The target is the siderophore-iron reductase FhuF from Pseudomonadales.

Target sequence: MLSRVYTGPLEGIAPVRVPVPTDCETLCASDLLDPQTLTSLLNRFGGSYPGGDRRAVASLWSKWHLSNVLAHGLAANLLLERELPLALEETRIELSPEGYTVGLCLQNEGILLTSGNAQQRFERIIDRHLEPLIRALSDWSGAAPRVFWSNAGNYFEYFAQALQTHPLALAHTNAPALEILETRVLANGKRNPLYKPVRYQPMANGAQRVRQLCCLRYLLPTVQYCENCPLTCLKSNKKPASH

Starting nanobody, numbered sequentially along the chain: QVQLVESGGGLVQAGGSLRLSCAASGRTSSIYASGWFRQAQGKEREFVATINELLEISYYTNSVKGRFTISRDDATNTVYLQMNSLKPEDTAIYYCAADVKFYLKPVTGPEEFDYWGQGTQVTVSS

Co-folded model of the target and the binder:
Amino acid sequence: MLSRVYTGPLEGIAPVRVPVPTDCETLCASDLLDPQTLTSLLNRFGGSYPGGDRRAVASLWSKWHLSNVLAHGLAANLLLERELPLALEETRIELSPEGYTVGLCLQNEGILLTSGNAQQRFERIIDRHLEPLIRALSDWSGAAPRVFWSNAGNYFEYFAQALQTHPLALAHTNAPALEILETRVLANGKRNPLYKPVRYQPMANGAQRVRQLCCLRYLLPTVQYCENCPLTCLKSNKKPASH
Amino acid sequence: QVQLVESGGGLVQAGGSLRLSCAASGRTSSIYASGWFRQAQGKEREFVATINELLEISYYTNSVKGRFTISRDDATNTVYLQMNSLKPEDTAIYYCAADVKFYLKPVTGPEEFDYWGQGTQVTVSS
């Protein structure tokens, strides 16, 4: 059922695993809200970047994790009309030896989405996975929550666009995701943290996709700017240290 | 559908630097992973560096960490390998590779890449 989404551009993505495997290290994602567990994991991951800024370590870790959650969550949601069990307490993550997310392990293959607006469609991912995790990462690192929301928005937009080219996609398959990205104020009156995470700038041979906010990876030893970093993607007078 | 052409190889003294380039043409908007592999005489092709376009994360084999840097210029569809502090053991044919699949993990196996360049020789003399 879910195997149908791991074709074409998604062929390189390891499918979610059901049931939880016994041949690799896993962690319940809600345990990341425990400060001792999060510290142990992020110190382990940061071991690959000695002397690295805690804000950048957390941001880079979140790129592995959020891309995984959003790849699987959006694929099922948009291509199959299925809501995966992606609340933090419903999700186990498969860990690399270095402590970053390499896969997801779920209790089941989710349920069919019922009729609902775009916000309701992604509520489990956004409100019950991303928001509490981003708060924990921000508290641990001292980075503003918007750094992590920008990472999430980058992948949300990237997969929303990529999935429209999937063999299972129909006309307007990605429309609910695009609606989220274009909604400035949510139904509850709060500003949408996923609003317009990127822009597309004209270039000589097409358009360049540029993030609105830097991911901070340039603060790590021996790491250069992101490919779509706002600090470098134009003829830049901006300085790296502005974040 | 994707063609890759390497350049920038040559002979260099130990401790020197070289910059390899890999120009991509064809359906380049579908490239989601790029990398450099090398093959020394009598050895199997080995991973050197890869860049994941989706995650914007670079990954390096241990023997080149801190000395080599992979980068990409989207405007020219070119991937670079900056090689500093070169050692005689870096002598090999260097191959550019690309792939059109999304990856959420480091991609280090040559079997994962569908498109390859012709190779460029790098020779580091002592």

All structures and outcomes here are computed, so statements about binding describe predicted interface quality, untested by experiment.

Step 1. How does the starting nanobody respond to L55G in CDR2 with Y103F and L104V in CDR3?

Prediction: It ranks far lower, and no reliable pose emerges. Originally, binder L55 rests against target W64 and Y155, Y103 against target G12, and L104 against target I13, S67, N68 and A71. Shrinking both leucines plausibly removes useful nonpolar surface, though no single mutation can be blamed.

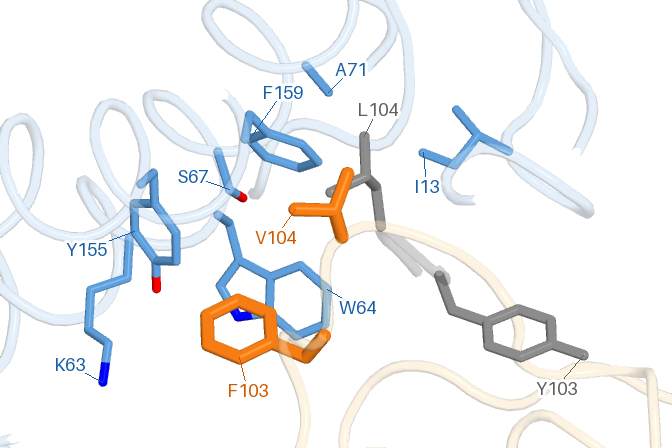
L104V and Y103F, with old side chains in gray, new ones in orange, and target residues including I13, W64, S67 and A71 in blue. Only one of the repeated predictions is pictured each time, with dashes for its possible hydrogen bonds; some don't hold up in repeat predictions, and the text doesn't count them.

Step 2. What do L104S and P106Y do in the binder's CDR3?

Prediction: The variant scores far below the starting design and cannot be placed with confidence. Serine offers little of leucine's hydrophobic bulk, while tyrosine replaces a rigid proline that lies against target W64 and Y100. Either could disturb the loop's fit.

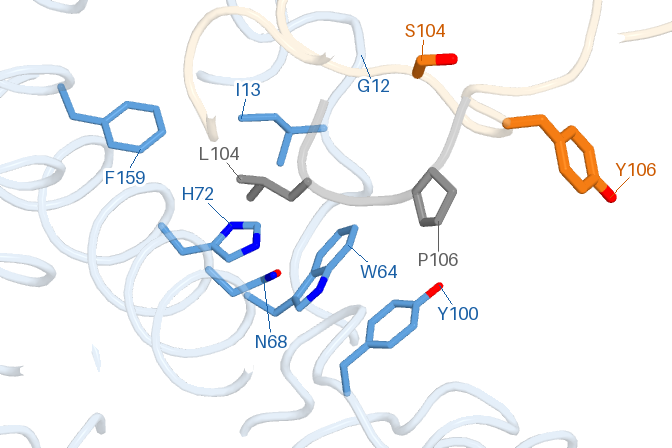
L104S and P106Y laid onto the earlier design's pose, with target I13, W64, N68 and Y100.

Step 3. What follows from K105R in the binder's CDR3?

Prediction: The rank is about the same, and the starting design remains the current lead. Lysine and arginine both merely graze target W64, so the swap keeps the positive charge and adds no real contact.

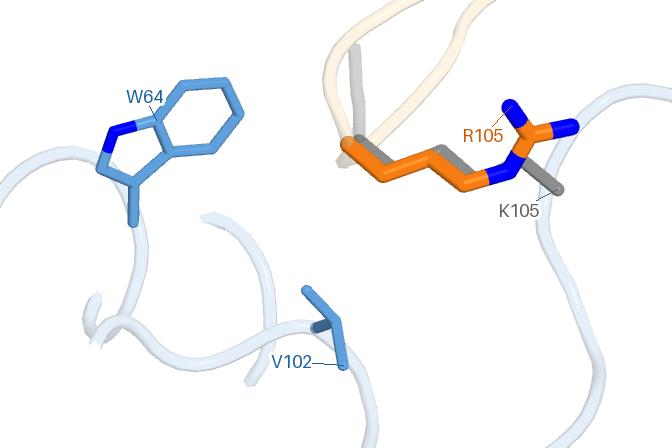
K105R with target W64 and V102.

Step 4. How does the binder fare with D99A in CDR3?

Prediction: It ranks higher and becomes the current lead. Neither aspartate nor alanine contacts the target steadily. Elsewhere, binder L55 loses its backbone hydrogen bond to target K63 and its contact with Y155, and binder K101 leaves target G12. These contacts do not explain the gain.

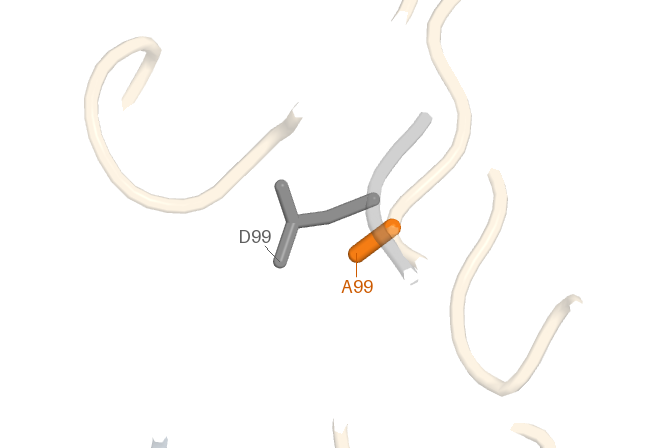
D99A, with no target residue close enough to be drawn.

Step 5. What is the effect of F102I in the binder's CDR3?

Prediction: The design is predicted to bind more tightly, and the mutation is carried forward. Phenylalanine lies against target P9, L10, I13, Y158, F159 and A162. Isoleucine retains P9, I13 and F159, along with the backbone hydrogen bond to P9. The smaller side chain may fit this hydrophobic patch more comfortably despite covering less of it.

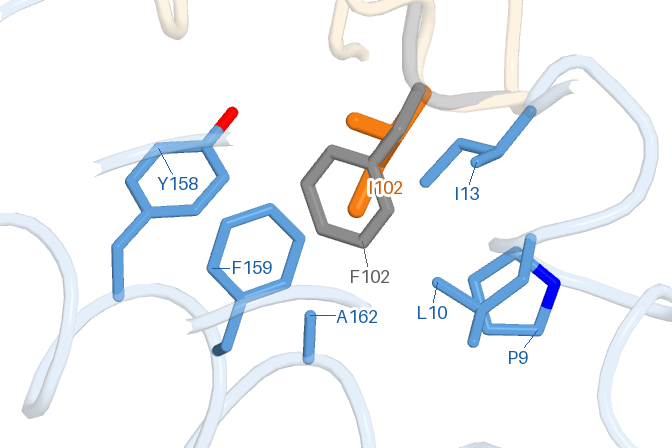
F102I with target P9, L10, I13, Y158, F159 and A162.

Step 6. Where does Y59W, in CDR2, place the binder?

Prediction: It scores level with the current lead and is not kept. Tyrosine has no stable target contact here, whereas tryptophan reaches target W64, and binder L54 also meets target S67. Added contact alone need not raise the rank.

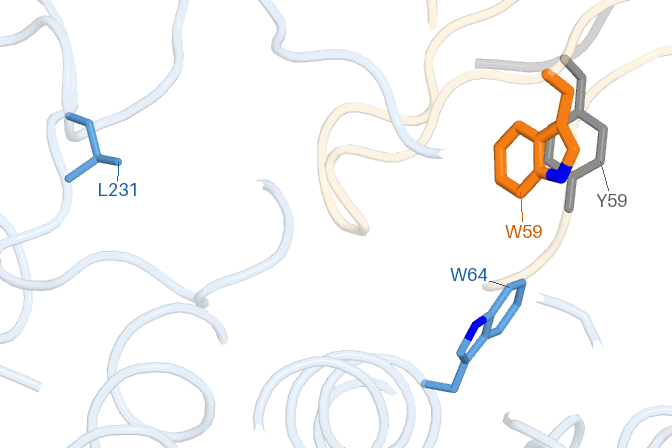
Y59W with target W64 and L231.

Step 7. What does S58Q do in the binder's CDR2?

Prediction: The rank is essentially unchanged, so serine stays. The longer glutamine forms a hydrogen bond to target R217, where serine has no lasting partner. Such a bond may only repay the cost of displacing water and fixing a flexible side chain.

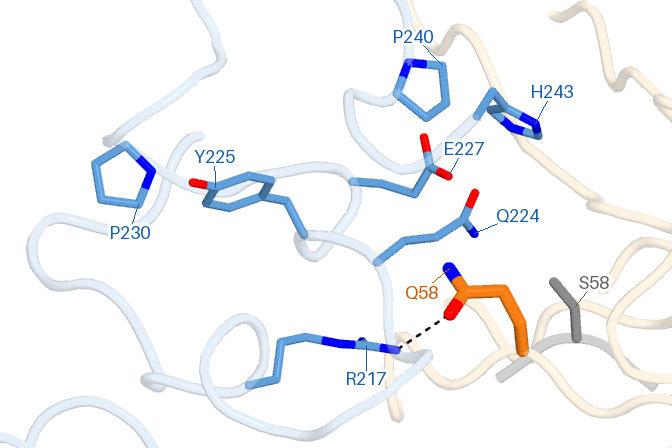
S58Q with target residues including R217, Q224 and E227.

Step 8. How does a binder carrying L54V in CDR2 and Y103K in CDR3 compare?

Prediction: It ranks worse and is dropped. Binder L54 spans target Y155, Y158 and F159, but valine reaches only Y158. Lysine keeps the tyrosine's contact with target G12. The pose shifts, and binder I102 loses its backbone bond to target P9. New salt bridges, from binder E56 to target R211 and binder K101 to target E11, evidently do not compensate. Reduced contact with the aromatic rings is a plausible cause, though not isolated.

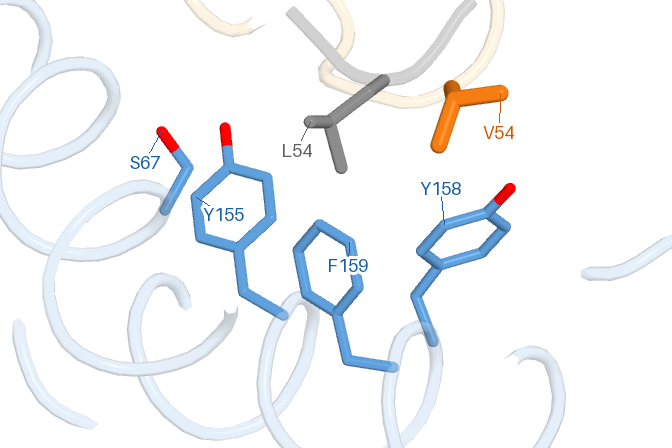
L54V with target S67, Y155, Y158 and F159.

Step 9. What comes of I57T in the binder's CDR2?

Prediction: The variant ranks alongside the current lead, which stays. Isoleucine leans on target W64, while threonine only brushes target R217. This suggests that a large hydrophobic side chain is dispensable at binder position 57.

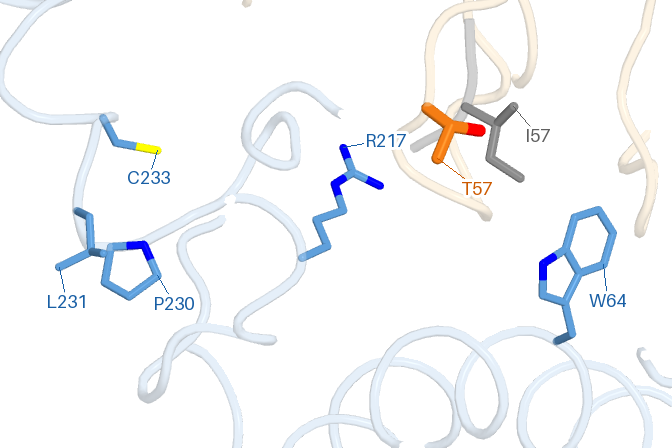
I57T with target residues including W64 and R217.

Step 10. What happens when the binder takes L54Q, Y59F and L104G together?

Prediction: Binding is predicted to be far weaker, and the set is discarded. In a shifted pose, glutamine keeps target Y158 and gains a backbone hydrogen bond to N154, but gives up Y155 and F159. Binder F59 meets target W64. Glycine, lacking a side chain, only skims the site that binder L104 filled, and binder I102 loses target I13. Lost hydrophobic packing in both loops probably contributes.

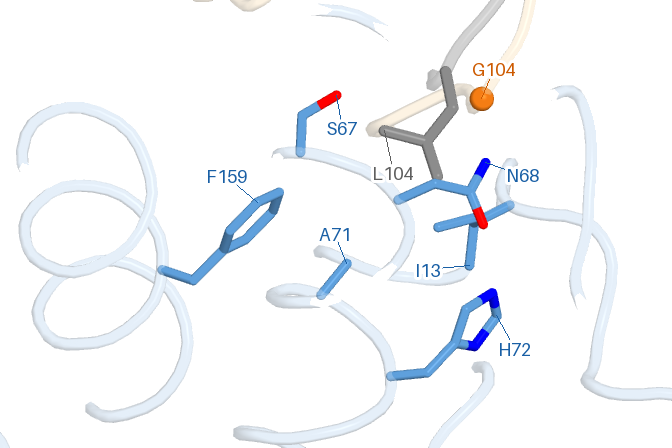
L104G with target I13, S67, N68, A71, H72 and F159.

Step 11. How do I57V and L104D affect the binder?

Prediction: The pair ranks far worse and is not adopted. Valine slips off target W64. Aspartate keeps target I13 and hydrogen-bonds to N68, but loses S67 and A71. New backbone bonds from binder L54 and I102 do not rescue the design. Since I57T is tolerated, L104D is the likelier cause, perhaps because burying a charge in leucine's place is costly.

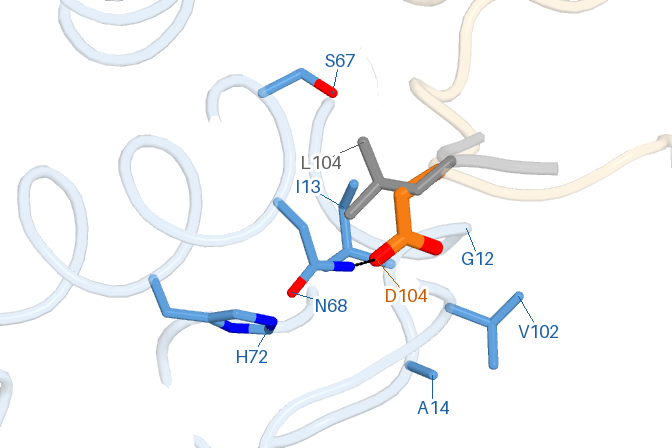
L104D with target residues including I13, S67, N68 and H72.

Step 12. What results from I102T with L104F in the binder's CDR3?

Prediction: This design scores far below the current lead, with no dependable pose to inspect. Threonine brings a hydroxyl to a position facing nonpolar target P9, I13 and F159, and phenylalanine may be too bulky for the leucine's site. Either could be responsible, and neither is kept.

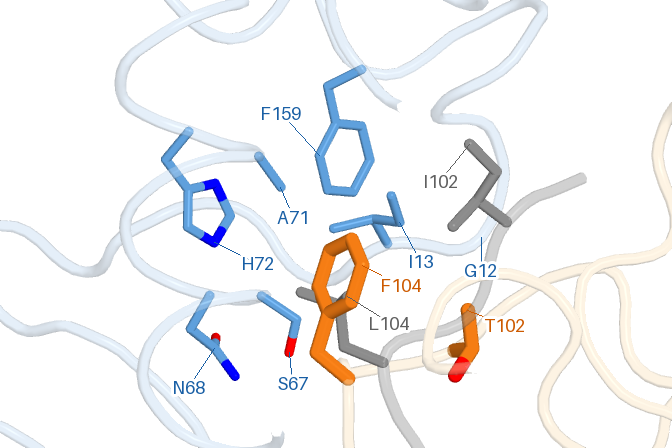
L104F and I102T with target residues including I13, N68, A71 and F159.

Step 13. Where does the binder stand with Y32K in CDR1 and L55I in CDR2?

Prediction: It ranks better, and both mutations enter the current lead. Binder Y32 lies on target Y158 and A162, whereas lysine scarcely reaches Y158. Isoleucine keeps the leucine's contact with target W64 and its backbone bond to K63, present again by this stage, and adds packing against K63 and Y155. As the pose shifts, binder E56 hydrogen-bonds to the backbone of target E227 and binder Y59 to target E98, while binder I102 loses its bond to target P9. The closer CDR2 fit may explain the gain, but neither mutation is tested alone.

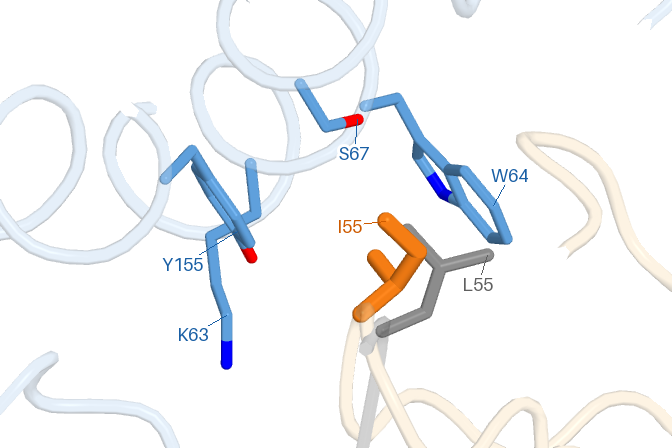
L55I with target K63, W64, S67 and Y155.

Step 14. What do I57L, Y59L and L104A together do to the binder?

Prediction: It ranks far lower, so the current lead stands. Binder residue 57 moves from target L60 and W64 to V223, and residue 59 loses its hydrogen bond to target E98. Alanine makes only glancing contact with target I13, S67 and N68, where leucine sat snugly. This fits the other losses involving binder L104, although the accompanying mutations may contribute.

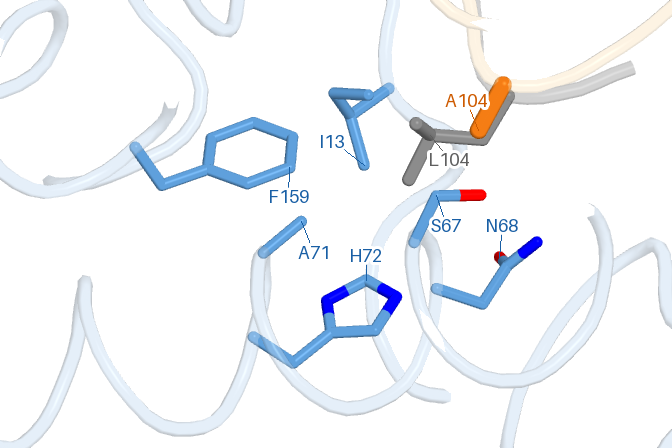
L104A with target I13, S67, N68, A71, H72 and F159.

Step 15. How does the binder respond to I55V, I57S and S58T in CDR2?

Prediction: It scores above the current lead and replaces it. Valine keeps target K63 and W64 while releasing Y155, serine still touches W64 but not L60, and residue 58 remains without a steady partner. Binder N52 now meets target W64, binder L54 gains a backbone hydrogen bond to target Y155, and binder L104 regains target A71. Smaller side chains at 55 and 57 may let their neighbours settle closer, though the credit cannot be divided.

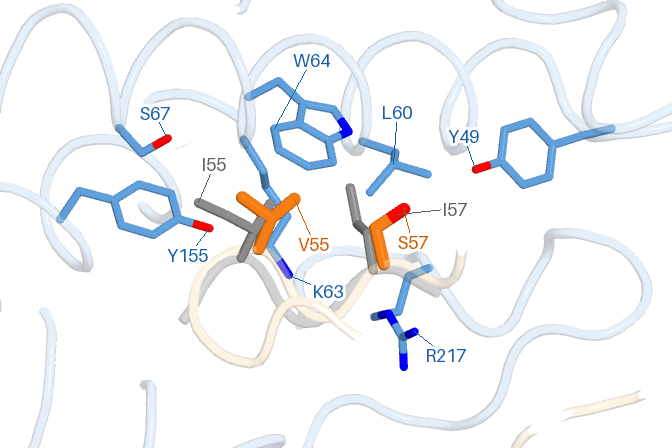
I55V and I57S with target residues including L60, K63, W64 and Y155.

The best design overall carries Y32K, L55V, I57S, S58T, D99A and F102I. It ranks far higher than the start, and its interface is predicted with confidence.

Its sequence: QVQLVESGGGLVQAGGSLRLSCAASGRTSSIKASGWFRQAQGKEREFVATINELVESTYYTNSVKGRFTISRDDATNTVYLQMNSLKPEDTAIYYCAAAVKIYLKPVTGPEEFDYWGQGTQVTVSS

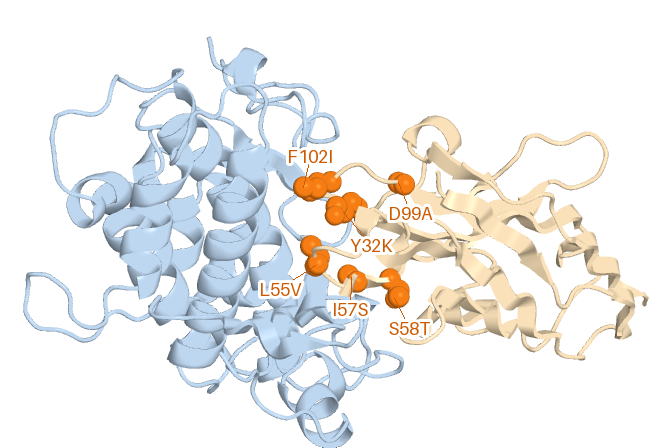
The whole final complex, with the target in pale blue, the binder in pale orange and side chains that differ from the start as orange spheres.

Against FhuF, the predictions favor well-fitted aliphatic side chains in CDR2 and CDR3. Binder position 104 appears to want leucine, set against target I13 and the helical residues S67, N68, A71 and H72. Every variant replacing it, whether with a smaller, polar, charged or aromatic residue, ranks far lower, although each carries other mutations too. Isoleucine is preferred to phenylalanine at binder position 102, facing target I13, Y158 and F159. Leucine suits binder position 54, across target Y155, Y158 and F159, and a compact branched residue suits position 55, beside target K63 and W64.

Around this core, the best design keeps binder P106 against target W64 and Y100, a salt bridge from binder E56 to target K63, and a hydrogen bond from binder Y59 to target E98. Alanine is favored over aspartate at binder position 99, and position 57 accepts small polar residues. The predictions discourage trimming binder L54 or L104, making the core polar, or counting on extra peripheral bonds to replace hydrophobic fit.